# Interface mutations in an antibody against a cyanobacterial transcriptional regulator

The site on this transcriptional regulator from Cyanobacteriota posed a mixed chemical problem: one antibody Fv had to accommodate both phenylalanine-rich helices and neighbouring strands bearing charged and polar side chains. All structures and binding effects described here were computed, not measured.

Target: MAEFFKVLSEVSRLQIVCALKSGAKNVTEIIEITGLGQANVSKHLKMLTQAGVVSRRQEGVCVYYQIANPFLFELCDLVCNALSIQIEQQSQQFQQLGVMRQPR

Starting Fv: VH: QVQLVQSGAEVKKPGASVKVSCKASGYDVDFYAIHWVRQAPGQGLEWMGRIFMLIGSTKYAPRLQDRVTMTRDTSTSTVYMELSSLRSEDTAVYYCARIEWIYPDYWGQGTTVTVSS VL: DVVMTQSPLSLPVTLGQPASISCKSSQSVEASRGWNRLNWFQQRPGQSPRRLIYEASRRDSGVPDRFSGSGSGTDFTLKISRVEAEDVGVYYCMQYLQEPYTFGQGTRLEIK

Computed backbone of the complex, before any changes:
């Protein structure tokens, strides 16, 4: 039984999953997108693979990872949408306080 | 252990609506979609749409999008598929299914819906 | 929508002989880096469907090894190495690269 919330309750793992939304990637590509260290990425990919959140395939000398459960796309979209709404609300609060209208 | 149990057969007249239930048990229902697939007599399978249990998000086949509604009740782990403005070509067996990308699928027993005047 | 076309639509086979079913998609069903989003389902008479193959070539747990899938992109094949009486039914390919998911028309396998 996979416990998706426990596996996804760590920020680095969420960042890795979000990096995989655009397609399968190897460790080097994931490091570049996430900015996480190599040991950190490798550790979390192992945990994500064991939980069935991602799957891996070896192609020659490279190992690629992909999202294995379509729920992860819905989760990532939900989180990104929520953050965008919160940023919008914060921007409106600054405008209401007049902080951003100077020197107009 | 995983079970999808559907409501019983329905007979409807053209223009009516039908609502079929699918109760899921034996797994953590929150993280999986339930798909609806129908099969007209002697015909193939047609994907109708899916709903994710936890967040309730839906996607429908464009051919049915104006007439199909999928809902869920998280407290009972039950999904519903409602098809409105029924026509004779909607006569089919309606299946709910948990279809995963890498894990085994599970299907309900099917619900026969007959549309006749 | 991705159109899935199966051939043959009817497949009479002698017990113990091989069977081969073709499935072609109107556009590639390959996700990035060679993952093909293609399932094969079996529907025995009077039963709900059951998946046999996912990712074009991977057998689900409990599926006999006489079933194998192959292909990539737009062309896929399901093979049964030696047909048994219990294999009678209808076989469907399905793409799951994009929604709406779409099925082939089905191939009815019968023992002649």
């Amino acid at each position: 039984m996979a416990e998706f919330f426990k596996v996804l309750s760590e920020v680095s793992r969420l960042q890795i999953v979000c990096a995989l939304k655009s397609g399968a990637k190897n460790v080097t590509e994931i490091i570049e997108i996430t900015g996480l260290g190599q040991a950190n990425v490798s550790k979390h990919l192992k945990m994500l693979t064991q939980a069935g959140v991602v799957s891996r395939r070896q192609e020659g000398v490279c190992v690629y990872y992909q999202i294995a459960n379509p729920f992860l796309f819905e989760l990532c979209d939900l989180v990104c949408n929520a953050l965008s709404i919160q940023i919008e609300q914060q921007s409106q609060q600054f405008q209401q306080l007049g902080v951003m209208r100077q020197p107009r | 252990q995983v079970q999808l149990v559907q409501s019983g057969a329905e007979v409807k007249k053209p223009g009516a609506s039908v609502k079929v239930s699918c109760k899921a048990s034996g797994y953590d229902v929150d993280f999986y979609a339930i798909h609806w697939v129908r099969q007209a007599p002697g015909q193939g399978l047609e994907w109708m749409g899916r709903i994710f249990m936890l967040i309730g998000s839906t996607k429908y086949a464009p051919r049915l999008q104006d007439r199909v509604t999928m809902t869920r009740d998280t407290s009972t782990s039950t999904v519903y598929m409602e098809l409105s403005s029924l026509r004779s070509e909607d006569t089919a067996v309606y299946y709910c299914a948990r279809i995963e990308w890498i894990y085994p699928d599970y299907w309900g027993q099917g619900t026969t819906v007959t549309v006749s005047s | 929508d991705v159109v899935m076309t199966q051939s043959p639509l009817s497949l009479p086979v002698t017990l113990g002989q091989p069977a081969s079913i073709s499935c072609k998609s109107s556009q590639s069903v390959e996700a990035s880096r060679g993952w093909n989003r293609l399932n094969w389902f079996q529907q025995r008479p009077g039963q709900s469907p059951r998946r046999l193959i996912y990712e074009a070539s991977r057998r689900d747990s409990g599926v006999p090894d006489r079933f194998s899938g192959s292909g990539s992109g737009t062309d896929f094949t399901l093979k049964i190495s030696r047909v048994e009486a219990e294999d009678v039914g209808v076989y469907y390919c399905m793409q799951y690269l994009q929604e709406p998911y779409t099925f082939g028309q089905g191939t009815r396998l019968e023992i002649k």

The prefixes H: and L: mark the binder's heavy and light chains, and unprefixed residues belong to the target. Numbering is sequential along each chain and follows no antibody convention.

Initially, the heavy chain covered the helical patch around F4, F5, P70 and F71, while CDR-L1 lay against A24 and the strand residues R57, Y64 and Q66. Each mutant was built on the best design so far.

## 1. H:R50H/H:L54R/L:W35R

In CDR-H2, H:R50 formed a salt bridge with E74 and H:L54 touched F5. In CDR-L1, L:W35 covered A24, R57, Y64 and Q66. The predicted affinity of H:R50H/H:L54R/L:W35R fell far below that of the starting design, which was retained.

No reliable pose emerged. Histidine probably could not sustain the salt bridge, and the arginines would have brought positive charge beside nonpolar F5 and cationic R57.

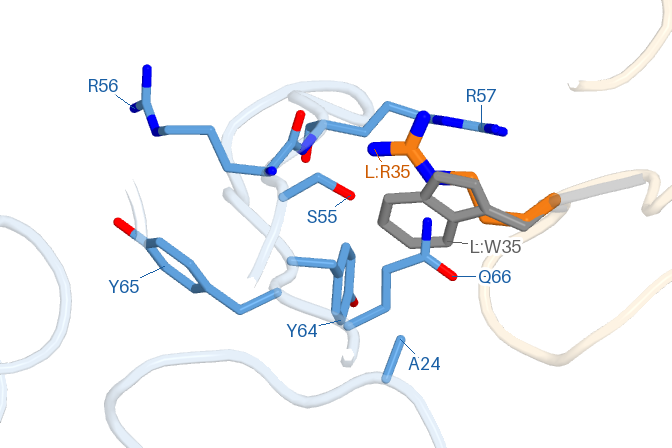
L:W35R overlaid on the earlier pose near A24, R57, Y64 and Q66, with the old side chain gray, the new one orange and target residues blue. Throughout, dashed lines are the polar contacts of just the one model drawn; only those that persist from model to model count as bonds in the text.

## 2. H:Y103F/L:A31Y/L:W35F

H:Y103 in CDR-H3 rested on G52, L:A31 in CDR-L1 had no stable partner, and L:W35 lay across the strands. The binder carrying H:Y103F/L:A31Y/L:W35F outperformed the start in predicted binding and became the best design so far.

L:Y31 met G23 and hydrogen-bonded to the backbones of L20 and G23, L:F35 kept the tryptophan's partners, and H:F103 shifted to N69. The added backbone bonds plausibly helped, although no mutation was tested alone.

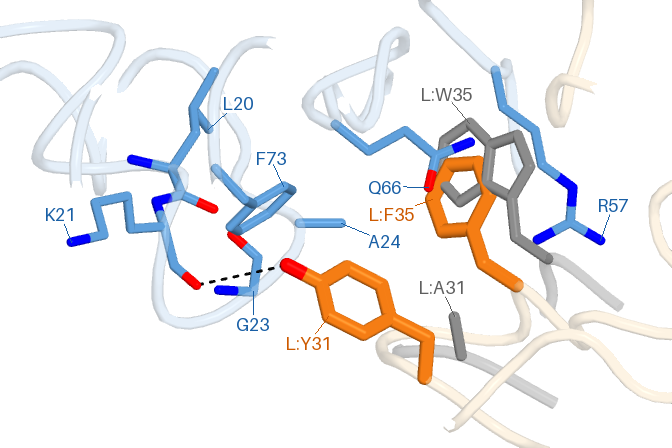
L:W35F and L:A31Y with L20, G23, A24, R57 and Q66.

## 3. H:F31Y/L:S32H

H:F31 in CDR-H1 sat among M1, F4, F5 and F71, its backbone bonded to N69. L:S32 lay against G23 and hydrogen-bonded to the A24 backbone. With H:F31Y/L:S32H, modelled engagement faded sharply, and the mutant was discarded.

The complex could not be placed with confidence. A hydroxyl may have been costly to bury among phenylalanines, or histidine too bulky for the serine's position.

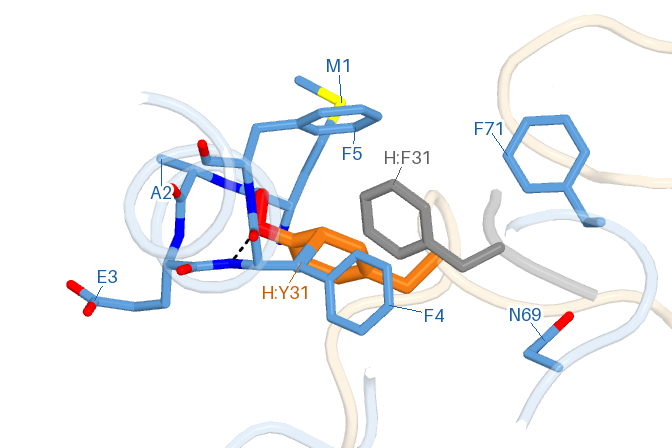
H:F31Y with M1, F4, F5, N69 and F71.

## 4. H:D30H/L:G34Q

H:D30 in CDR-H1 only grazed M1 and F71, while the L:G34 backbone hydrogen-bonded to R57. In silico, H:D30H/L:G34Q left affinity about the same, and neither mutation was kept.

H:H30 touched M1, and L:Q34 reached E59 but lacked the bond to R57. These gains and losses may have cancelled.

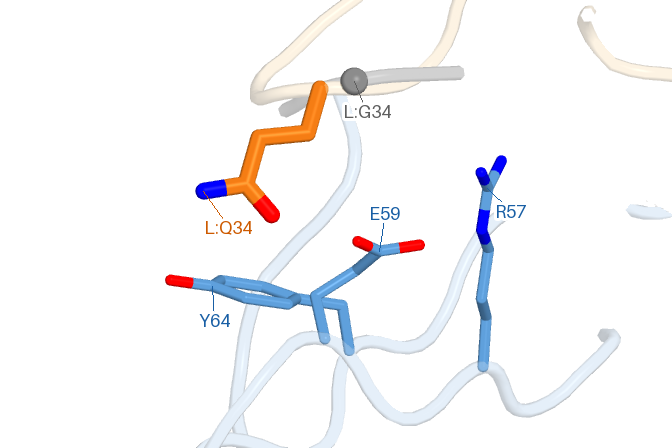
L:G34Q with R57, E59 and Y64.

## 5. H:W101I/H:F103Q/L:F35L

In CDR-H3, H:W101 spanned A68, N69, P70 and F73, and H:F103 touched N69. L:F35 covered A24, R57, Y64 and Q66. Against the best design so far, H:W101I/H:F103Q/L:F35L was predicted to give a poorer binder and was dropped.

H:I101 reached only P70, H:Q103 had no lasting contact, and L:L35 lost A24 and Y64. Removing three aromatic side chains together probably thinned the packing at both patches.

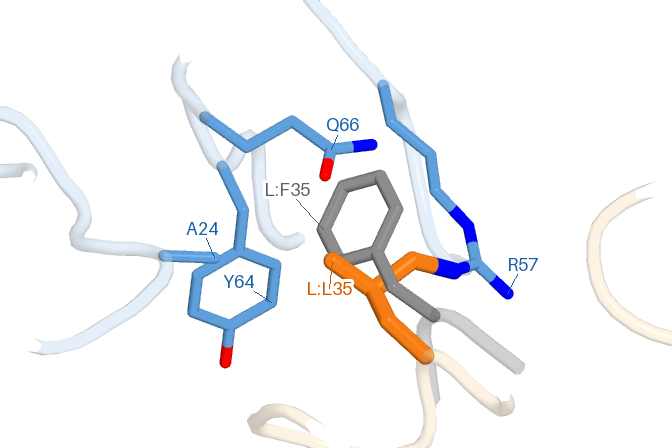
L:F35L with A24, R57, Y64 and Q66.

## 6. H:F103G/L:R33G

H:F103 touched N69, while L:R33 lay against A24, hydrogen-bonded to Y64 and formed a salt bridge with E29. Relative to the best design so far, H:F103G/L:R33G made the computed interaction neither clearly stronger nor weaker, and it was not adopted.

Both side chains' contacts vanished, but the L:G33 backbone bonded to R57. That bond may have compensated, and salt bridges often yield little once the cost of shedding water is paid.

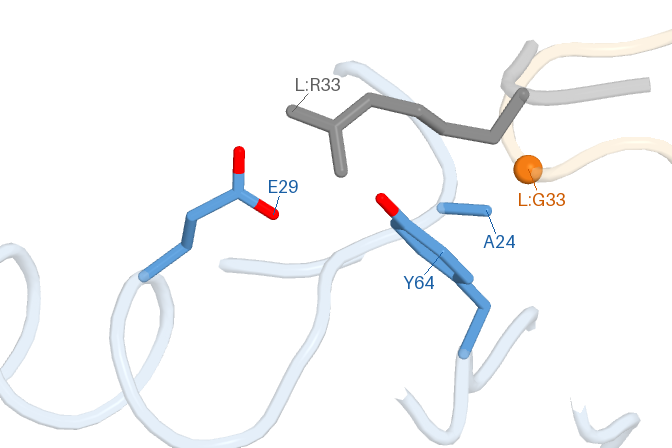
L:R33G with A24, E29 and Y64.

## 7. H:F103W/L:F35L

H:F103W/L:F35L enlarged the ring beside N69 and removed the one covering A24, R57, Y64 and Q66. The predicted affinity trailed that of the best design so far, which stood.

H:W103 met G52 and A68, and L:R58 gained a salt bridge with E59, but L:L35 merely brushed A24, E59 and Q66. Together with mutant 5, this suggested that branched leucine fitted the strands less well than a flat ring.

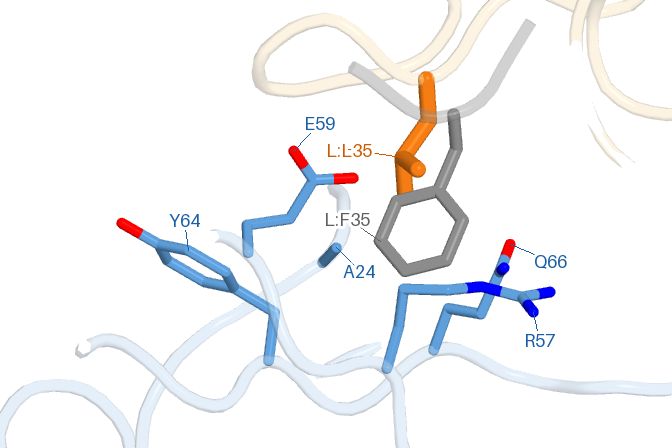
L:F35L with A24, R57, E59, Y64 and Q66.

## 8. H:L54W/H:F103L

H:L54 rested on F5 and F71, and H:F103 on N69. The binder carrying H:L54W/H:F103L underperformed the best design so far in modelled binding and was set aside.

H:W54 added M1 to its partners, but H:F31 lost F5, L:S32 no longer packed against A24, and H:L103 made no stable contact. The large indole may have crowded H:F31 within the hydrophobic patch.

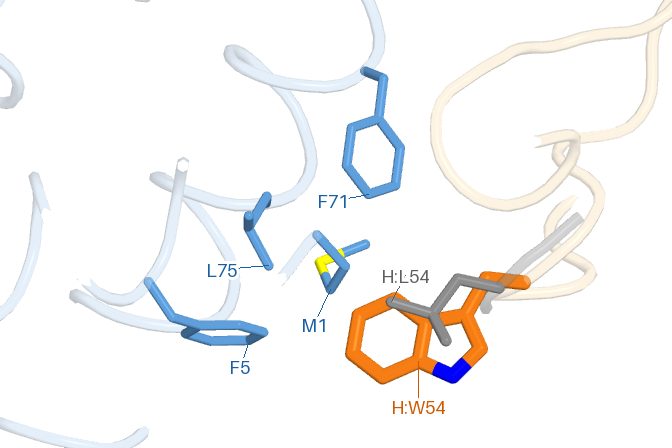
H:L54W with M1, F5, F71 and L75.

## 9. H:I102P/L:Y31A/L:R33Y

H:I102 in CDR-H3 touched A68, L:Y31 bonded to the L20 and G23 backbones, and L:R33 engaged A24, E29 and Y64. Engagement by the H:I102P/L:Y31A/L:R33Y mutant was predicted to weaken greatly, so it was rejected.

No trustworthy pose was available. Alanine could not have made the tyrosine's hydrogen bonds, and proline, which restricts the backbone and lacks an amide hydrogen, may have distorted CDR-H3.

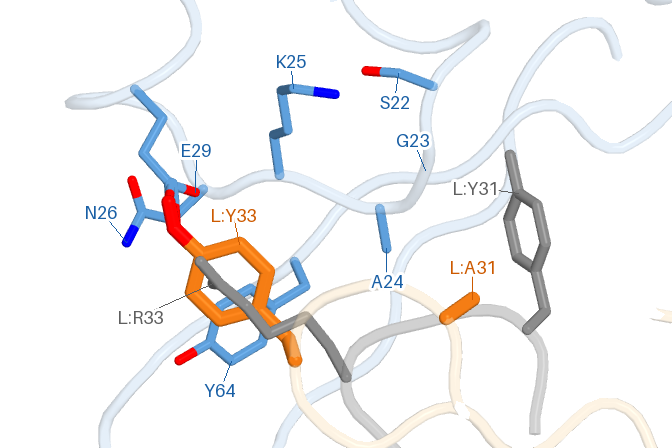
L:R33Y and L:Y31A with G23, A24, E29 and Y64.

## 10. H:I55W/L:R33F

H:I55 in CDR-H2 lay against F71 and E74, and L:R33 paired with E29 beside A24 and Y64. In silico, H:I55W/L:R33F lowered affinity and was not carried forward.

H:W55 contacted F71 and L75, while L:F33 found no steady partner. L:Y31 gained a bond to Q66, but L:F35 lost its contact there and the H:R50 salt bridge to E74 broke. Added bulk in CDR-H2 may again have displaced neighbouring contacts.

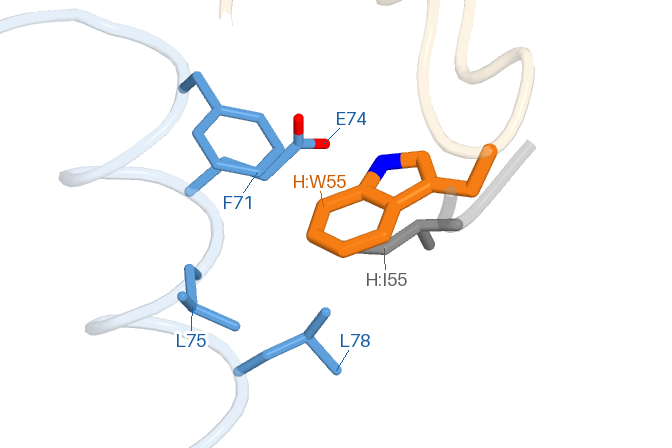
H:I55W with F71, E74, L75 and L78.

## 11. H:I102P/L:F35W

H:I102P/L:F35W replaced the isoleucine on A68 and restored the original tryptophan over the strands. Against the best design so far, it was predicted to leave a far poorer binder and was discarded.

L:W35 extended to R56 and Y65, yet H:P102 scarcely reached A68. H:W101 lost N69, H:I55 lost F71, and L:E55 lost its hydrogen bond to Q66. Proline, shared with mutant 9, was the likelier cause, although the tryptophan may have contributed.

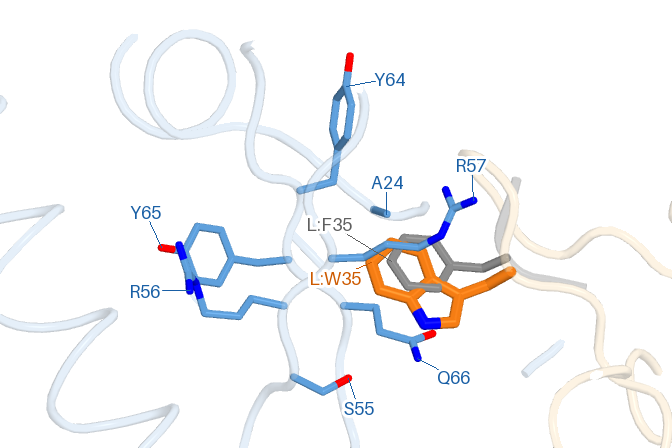
L:F35W with A24, R56, R57, Y64, Y65 and Q66.

## 12. H:W101F/L:R33Y

H:W101 covered A68, N69, P70 and F73, and L:R33 made polar contacts with E29 and Y64. Relative to the best design so far, H:W101F/L:R33Y made the computed interaction weaker and was dropped.

H:F101 kept only A68 and P70, and L:Y33 touched A24 and Y64 without polar bonds. H:F103 and L:S32 also lost packing. Since glycine had been tolerated at L:33, the missing salt bridge alone seemed an insufficient explanation.

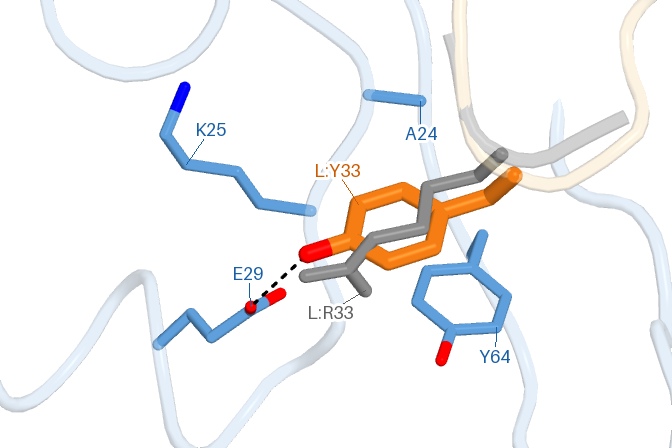
L:R33Y with A24, K25, E29 and Y64.

## 13. H:R50K/L:G34A/L:F35R

H:R50 paired with E74, the L:G34 backbone bonded to R57, and L:F35 covered the adjoining strand surface. The expected affinity of H:R50K/L:G34A/L:F35R lagged far behind that of the best design so far, which was retained.

The binding geometry remained unresolved. As in mutant 1, arginine at L:35 may have been repelled by R57, although the shorter lysine or the loss of glycine's flexibility could also have mattered.

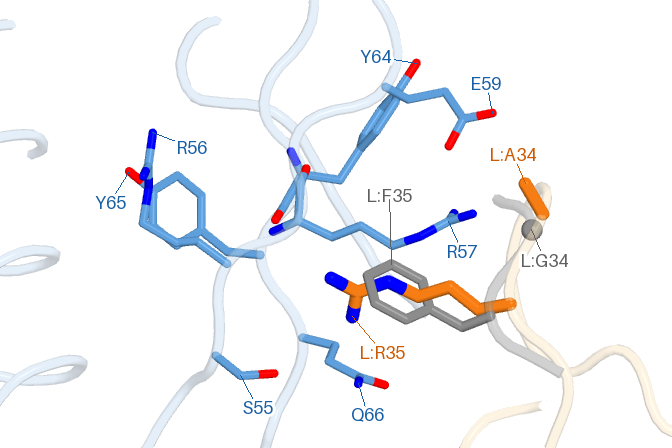
L:F35R and L:G34A overlaid on the earlier pose near R57, E59, Y64 and Q66.

## 14. H:F31N/H:W101L

H:F31 contacted M1, F4, F5 and F71, and H:W101 covered the surface around P70. The binder carrying H:F31N/H:W101L fell short of the best design so far in predicted binding and was not kept.

H:N31 preserved the backbone bond to N69 but lost F5 and F71. H:L101 touched only P70, and L:R33 released A24 and E29. A small polar amide was probably a poor substitute for a ring among phenylalanines.

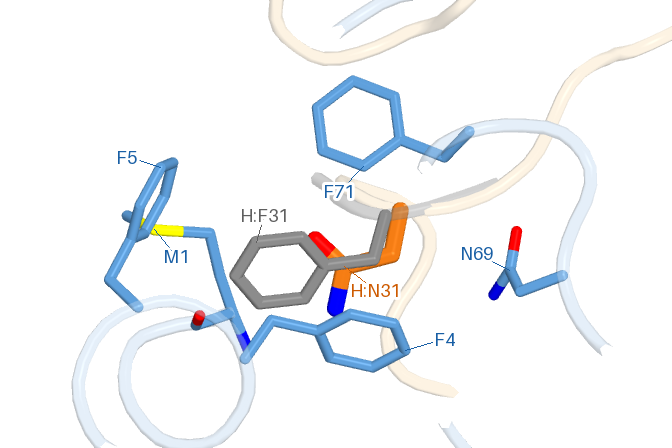
H:F31N with M1, F4, F5, N69 and F71.

## 15. H:W101T/L:S57T

H:W101 lay over A68, N69, P70 and F73, whereas L:S57 in CDR-L2 had no regular contact. With H:W101T/L:S57T, predicted engagement intensified, and this mutant became the best design so far.

Neither threonine touched the target consistently, and H:F103 moved from N69 to A51. These contacts did not explain the gain. Small, polar threonine may have let CDR-H3 settle differently from isoleucine, phenylalanine or leucine, but each had been tested alongside other mutations.

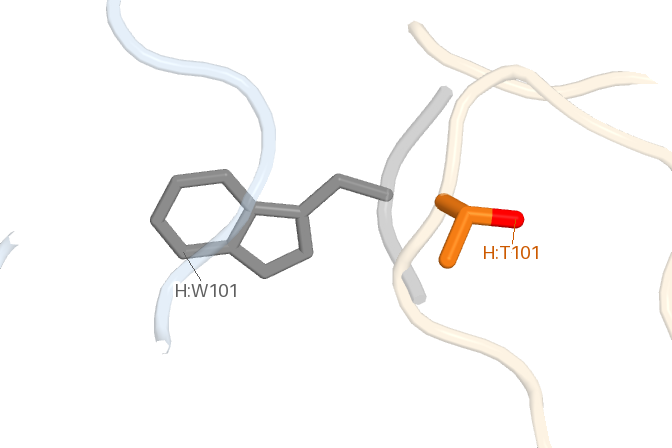
H:W101T with the old binder overlaid on the new pose and no target residue near enough to draw.

## 16. H:M53L/H:I102V

H:M53 in CDR-H2 lacked a stable partner, and H:I102 now rested on G52. In silico, H:M53L/H:I102V raised affinity over the best design so far, and both mutations were kept.

H:L53 still made no steady contact, H:V102 remained on G52, and H:D28 newly packed against F4 and bonded to its backbone. The benefit was probably indirect, arising from small adjustments of the heavy-chain loops.

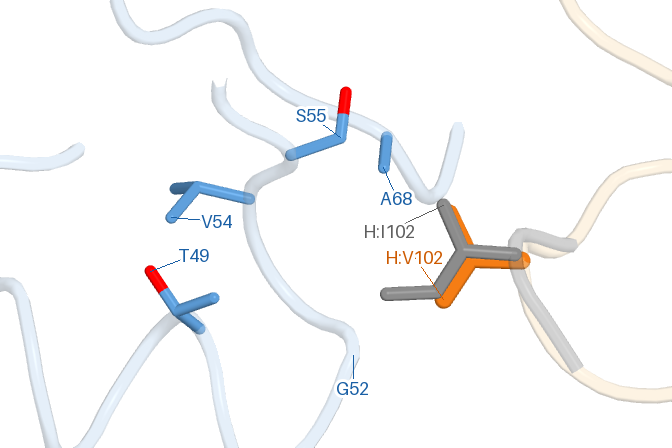
H:I102V with T49, G52, V54, S55 and A68.

## The final design and the target's preferences

Mutant 16 was the best overall, combining H:M53L/H:W101T/H:I102V/H:Y103F with L:A31Y/L:W35F/L:S57T. It was predicted to bind far better than the start, with moderate confidence in the modelled interface.

Final Fv: VH: QVQLVQSGAEVKKPGASVKVSCKASGYDVDFYAIHWVRQAPGQGLEWMGRIFLLIGSTKYAPRLQDRVTMTRDTSTSTVYMELSSLRSEDTAVYYCARIETVFPDYWGQGTTVTVSS VL: DVVMTQSPLSLPVTLGQPASISCKSSQSVEYSRGFNRLNWFQQRPGQSPRRLIYEATRRDSGVPDRFSGSGSGTDFTLKISRVEAEDVGVYYCMQYLQEPYTFGQGTRLEIK

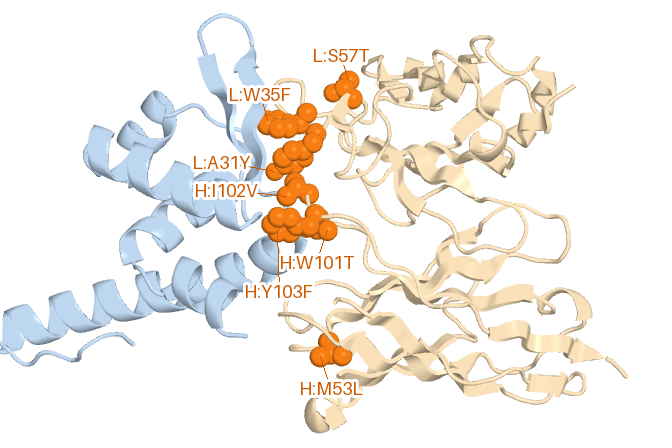
The final complex, with the target pale blue, the binder pale orange and side chains differing from the start as orange spheres.

The predictions favored a phenyl ring on each patch: H:F31 against F4, F5 and F71, and L:F35 across R57, Y64 and Q66. H:F52 and the aliphatic H:L54 and H:I55 completed the packing around F71. On the light chain, they favored tyrosine at L:31 beside G23, small residues at L:32 and L:34 bonding to A24 and R57, and the polar L:R37 and L:E55 bonding to Q66. In CDR-H3, the preferred combination was threonine at H:101 and valine at H:102, with H:F103 against A51 and G52. The side chains at H:103 and L:33 had appeared dispensable in an earlier design.

The predictions disfavored mutants with arginine or leucine at L:35, tyrosine or asparagine at H:31, proline at H:102, tryptophan at H:54 or H:55, or an aromatic ring at L:33. Because mutations always came in combination, each of these preferences remained an inference.